# Substitutions in a minibinder against a Halomonas DUF192 protein

The target is a DUF192 domain-containing protein from Halomonas.

Target sequence: MGYKSGKIYNLNSNEVLFSQSVCPEGFLARLRGLQWRAELNEDQAWWFRSCNSVHTFGMKFSLDVIHLSDNGMIIKIDEHIKKRRISFSSKGSTVVEIKAGLAASKGLKCGIFLGWSNA

Starting minibinder: DLETKVKIRITTEKGEVIDMTVTYDEFRARLAAAGPPGYDAGAVKDDPASVREALTRLAARDDPNAVVVVEQVRVPAQ

Predicted structure:
């Protein structure tokens, strides 16, 4: 299965927010998602390109789910999404999944721009 | 109280395994999220052959030797 490693930045400040981030590429990696994986730590995030809807079916831990527009602007944050839920944004282009609570603790809110950089 | 789910196993050529047991609606949601831009997950029918066909076609893009097994089951509702 194909994955890219990278970092997620706050583009407004150039701060690295998540230094051990993963972008799943290809169908199988995207289908598998976070299921049966260990809970994310503070430096880890998943960056789902071309995605405006994610689900938590079969997950064992809660997440913060961030929806980005096509230019990387945060347009919706669903904090502490529990299992068996769907997070959706009709205008979203990218989804970022992070450990529950980190959106708040890092001060992430709508209007902030996020970017991806390959490792 | 029973609900219909599909039990899916995808095994890659390298022996990596993806397992899930989901309703057809949950499956279509996962498929929409995982599929390429513009993929019509809504076209997948509530039937194991339709699920297997969609998975086989999409999985082959990553691994043409991936094996897809799909079985419909009826399980207690949660």
């Amino acid at each position: 299965m194909g994955y890219k490693s990278g970092k997620i930045y706050n583009l407004n400040s150039n701060e690295v927010l998540f230094s051990q981030s993963v972008c799943p590429e290809g169908f199988l990696a995207r289908l598998r998602g976070l299921q049966w994986r260990a809970e994310l730590n503070e430096d880890q995030a998943w960056w789902f390109r071309s995605c405006n809807s994610v689900h938590t079916f079969g997950m064992k831990f809660s997440l913060d789910v961030i929806h980005l527009s096509d230019n990387g602007m945060i347009i919706k944050i669903d904090e502490h999404i529990k299992k068996r839920r769907i997070s959706f944004s009709s205008k979203g282009s990218t989804v970022v999944e992070i450990k529950a609570g980190l959106a708040a603790s890092k001060g992430l809110k709508c209007g902030i721009f996020l970017g991806w950089s390959n490792a | 109280d029973l609900e219909t789910k599909v039990k899916i196993r995808i095994t890659t050529e390298k022996g990596e395994v993806i397992d899930m047991t989901v309703t057809y609606d949950e499956f279509r949601a996962r498929l929409a999220a995982a599929g390429p831009p513009g993929y019509d997950a809504g076209a997948v029918k509530d039937d194991p052959a339709s699920v297997r066909e969609a998975l086989t076609r999409l999985a082959a893009r990553d691994d043409p030797n991936a094996v897809v097994v799909v079985e419909q089951v009826r399980v207690p509702a949660q």

The complexes described are computer models, and every binding outcome is predicted from them rather than measured.

## Trial 1: E16V

Binder Glu16, in strand 2, lies against target Met1 and hydrogen bonds to its backbone. With valine here, predicted binding is unchanged, and the starting design remains the reference, the best design so far. Val16 only grazes target Trp36, but binder Val17 now meets Met1, perhaps compensating.

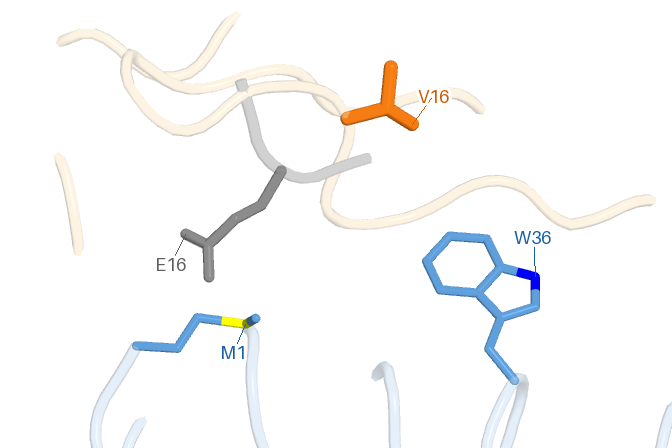
E16V beside target Met1 and Trp36, with the old side chain gray, the new one orange and target residues blue. These views use one predicted model apiece and draw its polar contacts as dashes; the description keeps to bonds found in a majority of the models.

## Trial 2: A33N, D47S and V73I

Binder Ala33, in helix 1, makes a backbone hydrogen bond to target Arg30; Asp47 and Val73 have no lasting target contact. Predicted affinity holds level, and the reference stays. Asn33 adds hydrogen bonds to the backbone and side chain of target Ser53, while binder Arg30 loses its bond to the target Phe57 backbone. These changes may cancel.

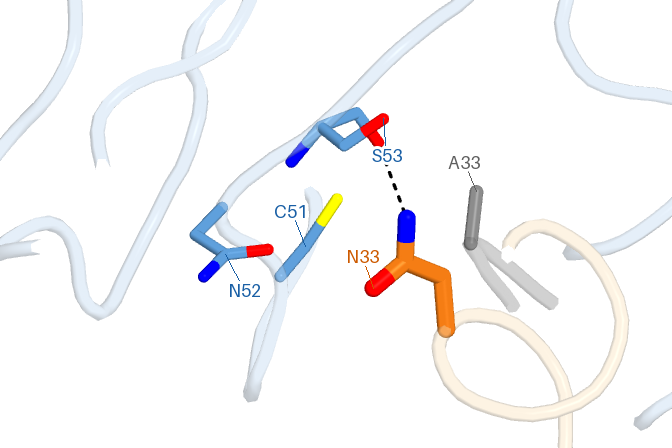
A33N with target Cys51, Asn52 and Ser53.

## Trial 3: A33S

Binder Ala33, bonded through its backbone to target Arg30, now becomes serine alone. Predicted binding is improved, and this design becomes the reference. Ser33 keeps that bond and adds one to the backbone of target Ser53. A hydroxyl probably satisfies this polar site with little added bulk.

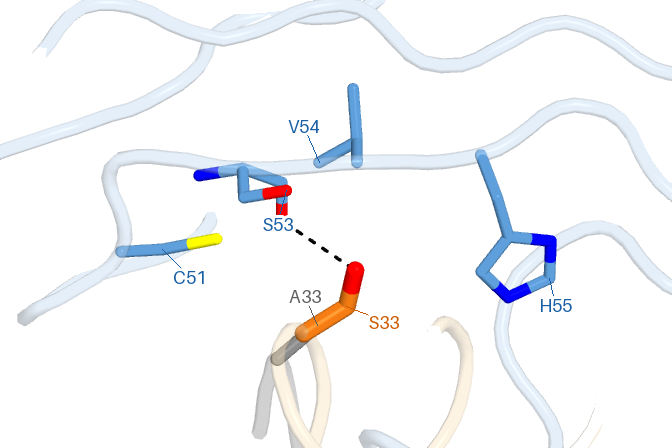
A33S with target Cys51, Ser53, Val54 and His55.

## Trial 4: E16D, R30L and Q72R

Binder Arg30, in helix 1, rests against target His55 and hydrogen bonds to Gln35 and the Phe57 backbone. Binder Glu16 contacts target Met1, and Gln72 has no steady partner. The variant is predicted to bind more tightly, so all three substitutions enter the reference.

Leu30 nestles among target Leu31, Leu34, Gln35 and His55. Asp16 still touches Met1 without the hydrogen bond, and Arg72 stays unengaged. Binder Glu26 gains a salt bridge to target Arg84, binder Met20 reaches Gln35, and Ser33 meets Leu34. Leucine plausibly suits this partly hydrophobic patch better than a charged residue, although its contribution is not isolated.

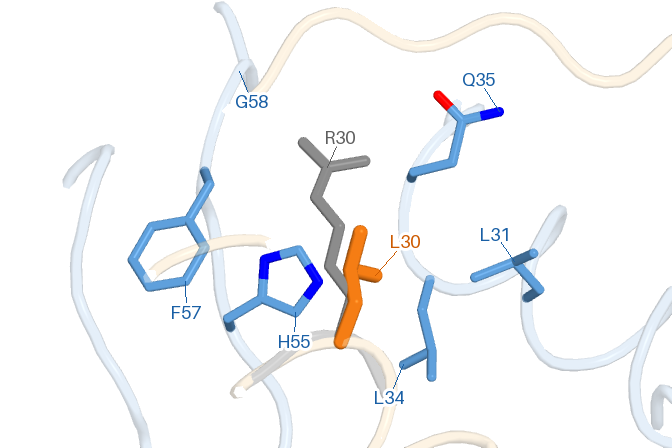
R30L among target Leu31, Leu34, Gln35, His55 and Phe57.

## Trial 5: S33G, L58G and A59V

Binder Ser33 bonds to target Arg30 and Ser53 and touches Leu34. In helix 2, binder Leu58 and Ala59 lie against target Phe27 and Leu28, respectively. Predicted affinity falls sharply, and the variant is dropped. Gly33 retains only the Arg30 bond, Gly58 scarcely reaches Phe27, and Val59 still meets Leu28. The glycines remove contacts and may also loosen both helices.

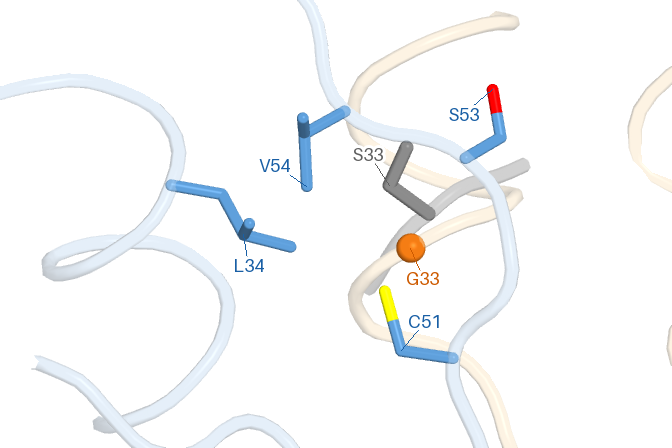
S33G with target Leu34, Cys51, Ser53 and Val54.

## Trial 6: E26M

Binder Glu26, in helix 1, leans on target Phe57 and pairs with Arg84. Methionine makes no appreciable difference to predicted binding and is not adopted. Met26 keeps the Phe57 contact without the salt bridge, suggesting that the charge pair is dispensable when a nonpolar chain replaces it.

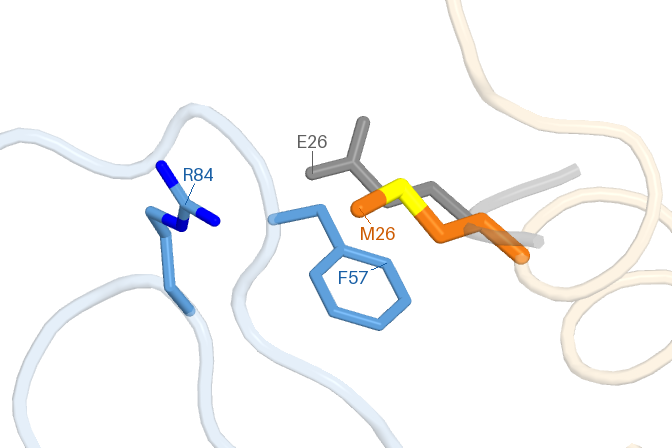
E26M with target Phe57 and Arg84.

## Trial 7: E26R, A29D and L58V

Binder Glu26 and Ala29 both touch target Phe57, Glu26 also pairing with Arg84, while binder Leu58 meets target Phe27. The variant is far inferior by the score and is set aside. Arg26 and Val58 keep their aromatic neighbors, and Asp29 hydrogen bonds to target His55. However, the salt bridge disappears and binder Ser33 loses target Ser53 and Leu34. That loss, a positive charge near Arg84 and the shorter side chain at 58 could all contribute.

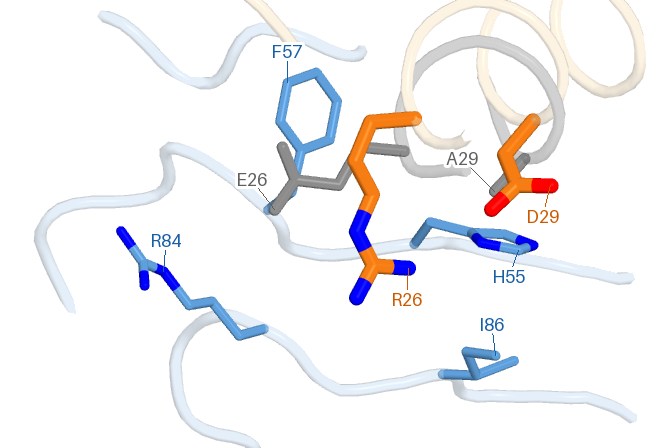
E26R and A29D with target His55, Phe57, Arg84 and Ile86.

## Trial 8: D19E

Binder Asp19, in strand 2, only brushes target Gln35. Predicted affinity is about the same with glutamate, and the reference stands. Glu19 is equally peripheral, so lengthening the acid appears to offer nothing.

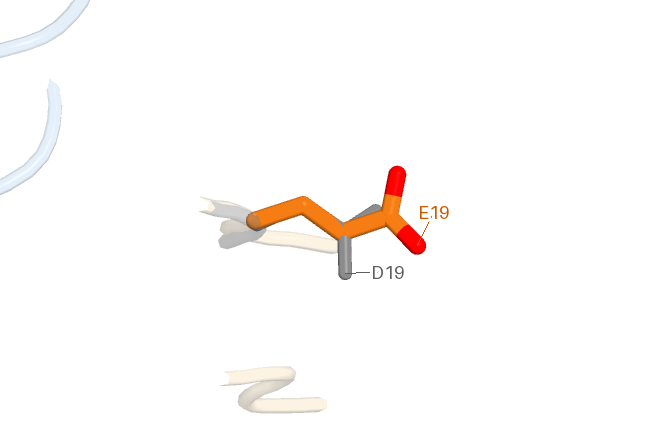
D19E, with no target residue near enough to be drawn.

## Trial 9: D16G, L31E and A34D

In helix 1, binder Leu31 touches target Phe27, and Ala34 fits against target Phe27, Arg30 and Leu31, bonding to Arg30 through its backbone. Binder Asp16 meets target Met1. Predicted binding is greatly reduced, and none of the substitutions is kept. The complex cannot be modeled reliably, leaving the new contacts unknown. Burying carboxylates against a hydrophobic surface is a likely cost, though Gly16 may add to it.

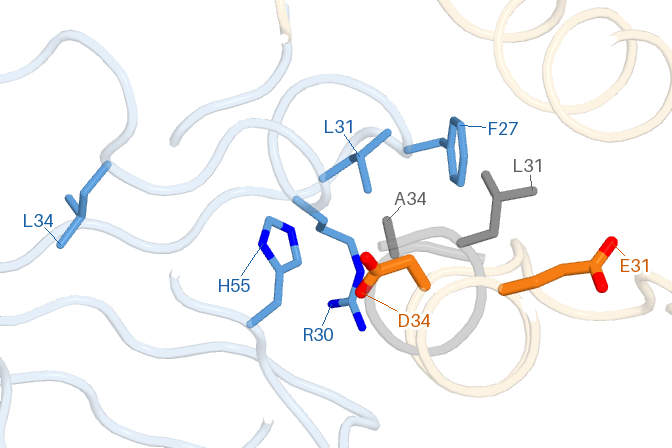
A34D and L31E with target Phe27, Arg30, Leu31, Leu34 and His55.

## Trial 10: I18K, L55G and D63N

Binder Ile18, in strand 2, spans target Met1, Leu28 and Arg32. Binder Leu55, in helix 2, abuts target Phe27, and loop residue Asp63 skims Leu28. This design is predicted to bind much more weakly and is discarded. Lys18 retains only Leu28, Gly55 nearly loses Phe27, and Asn63 remains marginal. Binder Leu30 also parts from target Leu34 and Gln35. Reduced hydrophobic cover and a lysine near Arg32 are plausible causes.

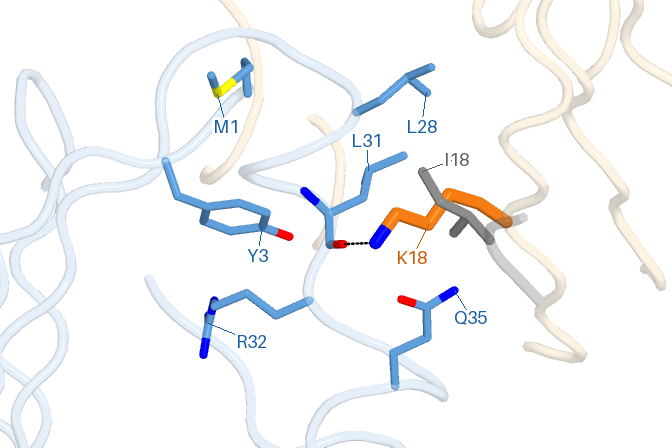
I18K with target Met1, Leu28, Leu31, Arg32 and Gln35.

## Trial 11: S33A, D47S and R72Q

Binder Ser33 engages target Arg30, Leu34 and Ser53, whereas Asp47 and Arg72 have no stable partners. Predicted affinity falls steeply, leaving the reference in place. The binder shifts on the target, Ala33 merely touches Ser53, and binder Leu30 loses Leu34 and Gln35. Together with trial 3, this points to the missing hydroxyl, although the other substitutions cannot be excluded.

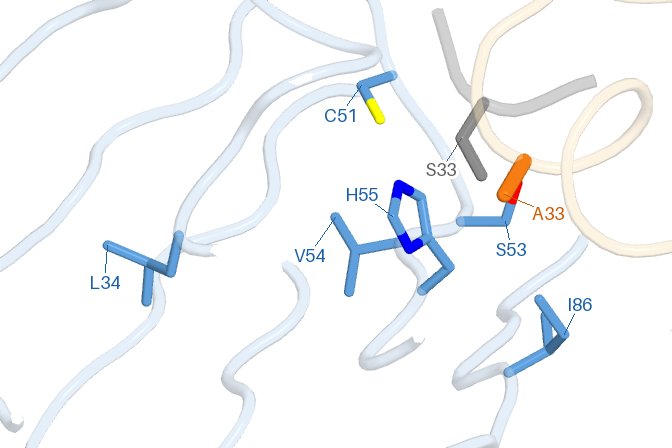
S33A with target Leu34, Cys51, Ser53, Val54 and His55.

## Trial 12: S33K, L58M and A59V

The residues replaced are binder Ser33, bonded to target Arg30 and Ser53, and binder Leu58 and Ala59, which cover target Phe27 and Leu28. Predicted binding is strongly reduced, and nothing carries forward.

Lys33 gives up Ser53 but reaches target Phe48 and Cys51 and forms a salt bridge with Glu97. Met58 and Val59 both touch Phe27. As in trial 5, which shares A59V, binder Asp16 loses target Met1 and Ile18 loses Arg32. Valine may alter how the binder sits, or the new contacts may be poor substitutes for the Ser53 bonds.

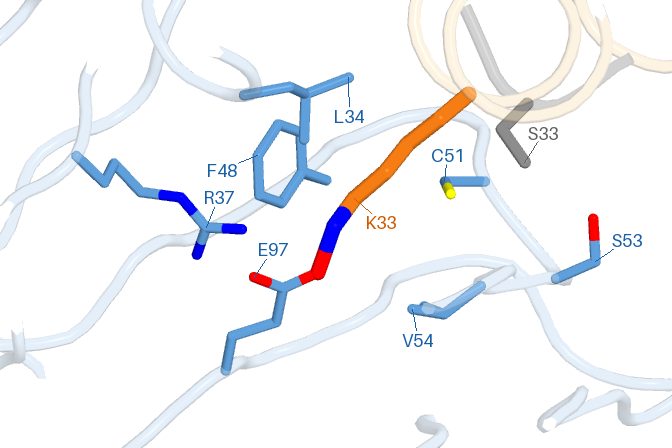
S33K with target Leu34, Phe48, Cys51, Ser53 and Glu97.

## Trial 13: G35A, D47S and V69T

Binder Gly35, in the loop after helix 1, lightly touches target Phe27; Asp47 and the strand 3 residue Val69 make no steady target contact. Predicted binding is essentially unchanged, so the reference is retained. Ala35 grazes target Phe27 and Arg30, probably too lightly to matter, and Ser47 and Thr69 remain unengaged.

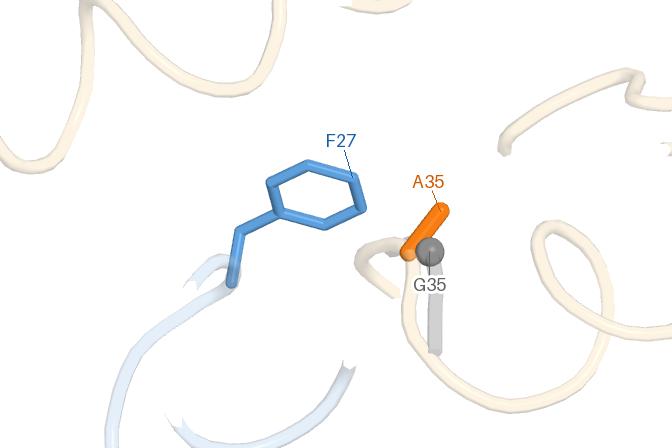
G35A beside target Phe27.

## Trial 14: L58Y

Binder Leu58, lying against target Phe27, is the only residue replaced. With tyrosine, predicted affinity falls, and leucine stays. Tyr58 still meets Phe27, so the contacts do not explain the decline. The larger, more polar ring may simply fit less well.

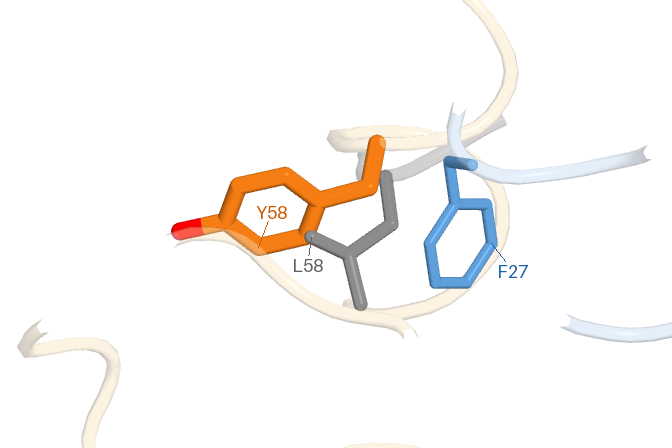
L58Y beside target Phe27.

## Trial 15: D16P, I18A and A34G

Binder Asp16 touches target Met1, Ile18 covers Met1, Leu28 and Arg32, and Ala34 sits against target Phe27, Arg30 and Leu31. The variant is markedly inferior by the score and is not kept. Pro16 turns to target Trp36, Ala18 touches only target Leu31, and Gly34 keeps just the backbone bond to Arg30. Binder Ile10 also loses Leu28. The smaller side chains probably leave hydrophobic surface uncovered, and proline may distort strand 2.

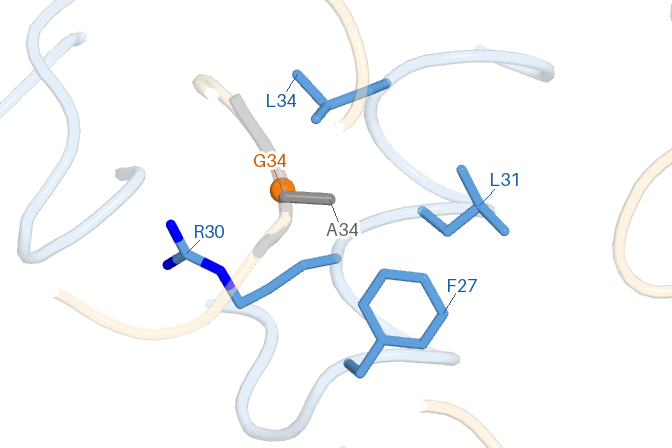
A34G with target Phe27, Arg30, Leu31 and Leu34.

## Trial 16: F27L, G35A and D47S

Binder Phe27, in helix 1, and Asp47, in a loop, have no persistent target contact, while Gly35 brushes the target's own Phe27. Predicted affinity rises, and all three substitutions join the reference. Ala35 makes only glancing contact with target Phe27 and Arg30, and the other two remain unengaged, so the contacts offer little explanation. Binder Leu27 might improve internal packing, but trial 13 does not isolate it, because that variant also carries V69T.

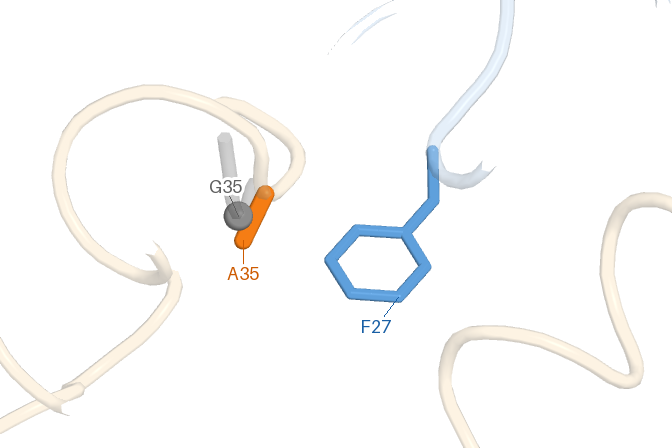
G35A next to target Phe27.

## Trial 17: D16W, I18R and L58F

Binder Asp16 rests on target Met1, Ile18 on Leu28 and Arg32, and Leu58 on target Phe27. The variant is predicted to bind far more weakly, and the reference holds. No dependable binding arrangement emerges. Arginine near target Arg32 could be repelled and the aromatic rings could crowd the interface, but these effects cannot be separated.

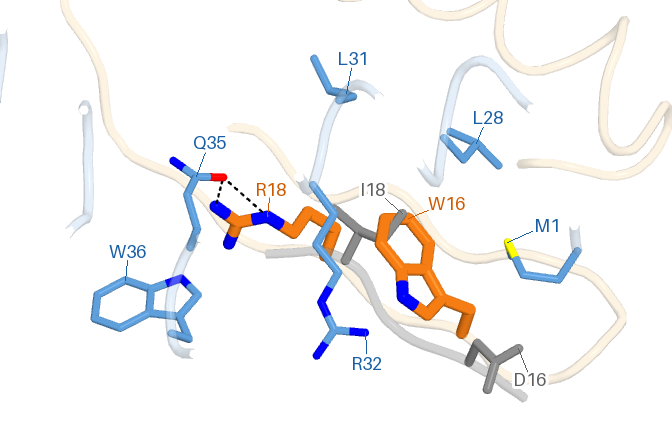
I18R and D16W with target Met1, Leu28, Arg32, Gln35 and Trp36.

## Trial 18: K45G

Binder Lys45 lies in a loop without lasting target contact. Glycine leaves predicted binding unchanged and is not adopted. Gly45 is likewise unengaged, consistent with a position outside the interface.

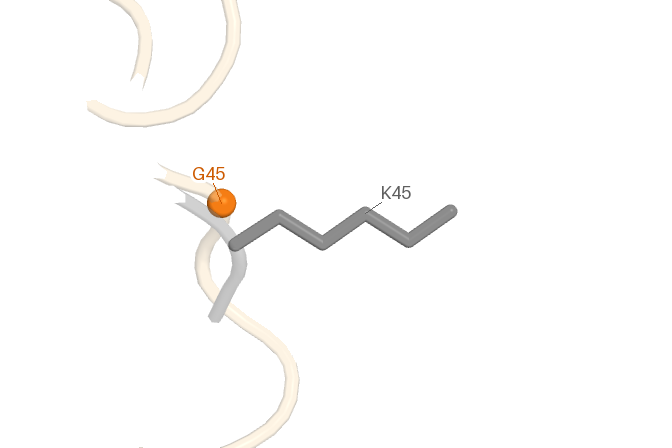
K45G, with no target residue within drawing range.

## What the target wants from a binder

The best design is that of trial 16, carrying E16D, F27L, R30L, S33A's reverse A33S, G35A, D47S and Q72R. Its interface is modeled with confidence, and it is predicted to bind far more tightly than the starting design.

Final minibinder: DLETKVKIRITTEKGDVIDMTVTYDELRALLASAAPPGYDAGAVKDSPASVREALTRLAARDDPNAVVVVERVRVPAQ

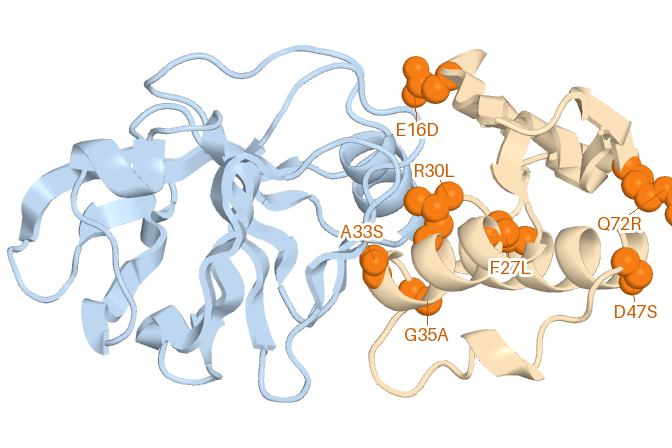
The final complex, with the target pale blue, the binder pale orange and side chains that differ from the start as orange spheres.

The predictions favor hydrophobic cover for target Phe27, Leu28 and Leu31. Binder Leu31, Ala34, Leu55 and Leu58 surround Phe27; Ile10, Ile18 and Ala59 cover Leu28; and Met20 meets target Leu31. Binder Asp62, never varied, hydrogen bonds to the backbone of target Phe27 and Leu28.

Along helix 1, the predictions favor a small hydroxyl side chain at binder position 33, bonding to target Ser53, the only gain traced to a single substitution. Leucine at position 30, against target Leu31, Leu34 and His55, also belongs to the favored designs. Position 26 accepts glutamate or methionine beside target Phe57, and position 16 tolerates some variation.

Tyrosine at binder position 58 is disfavored on its own. Combinations that put charge at 18, 31 or 34, remove side-chain bulk at 18, 34, 55 or 58, or replace Ser33 with glycine, alanine or lysine are strongly disfavored, although the share of each substitution is uncertain. In these models, added hydrogen bonds and salt bridges are no guarantee of a gain, and the favored designs keep the hydrophobic patch covered and the bond to Ser53 intact.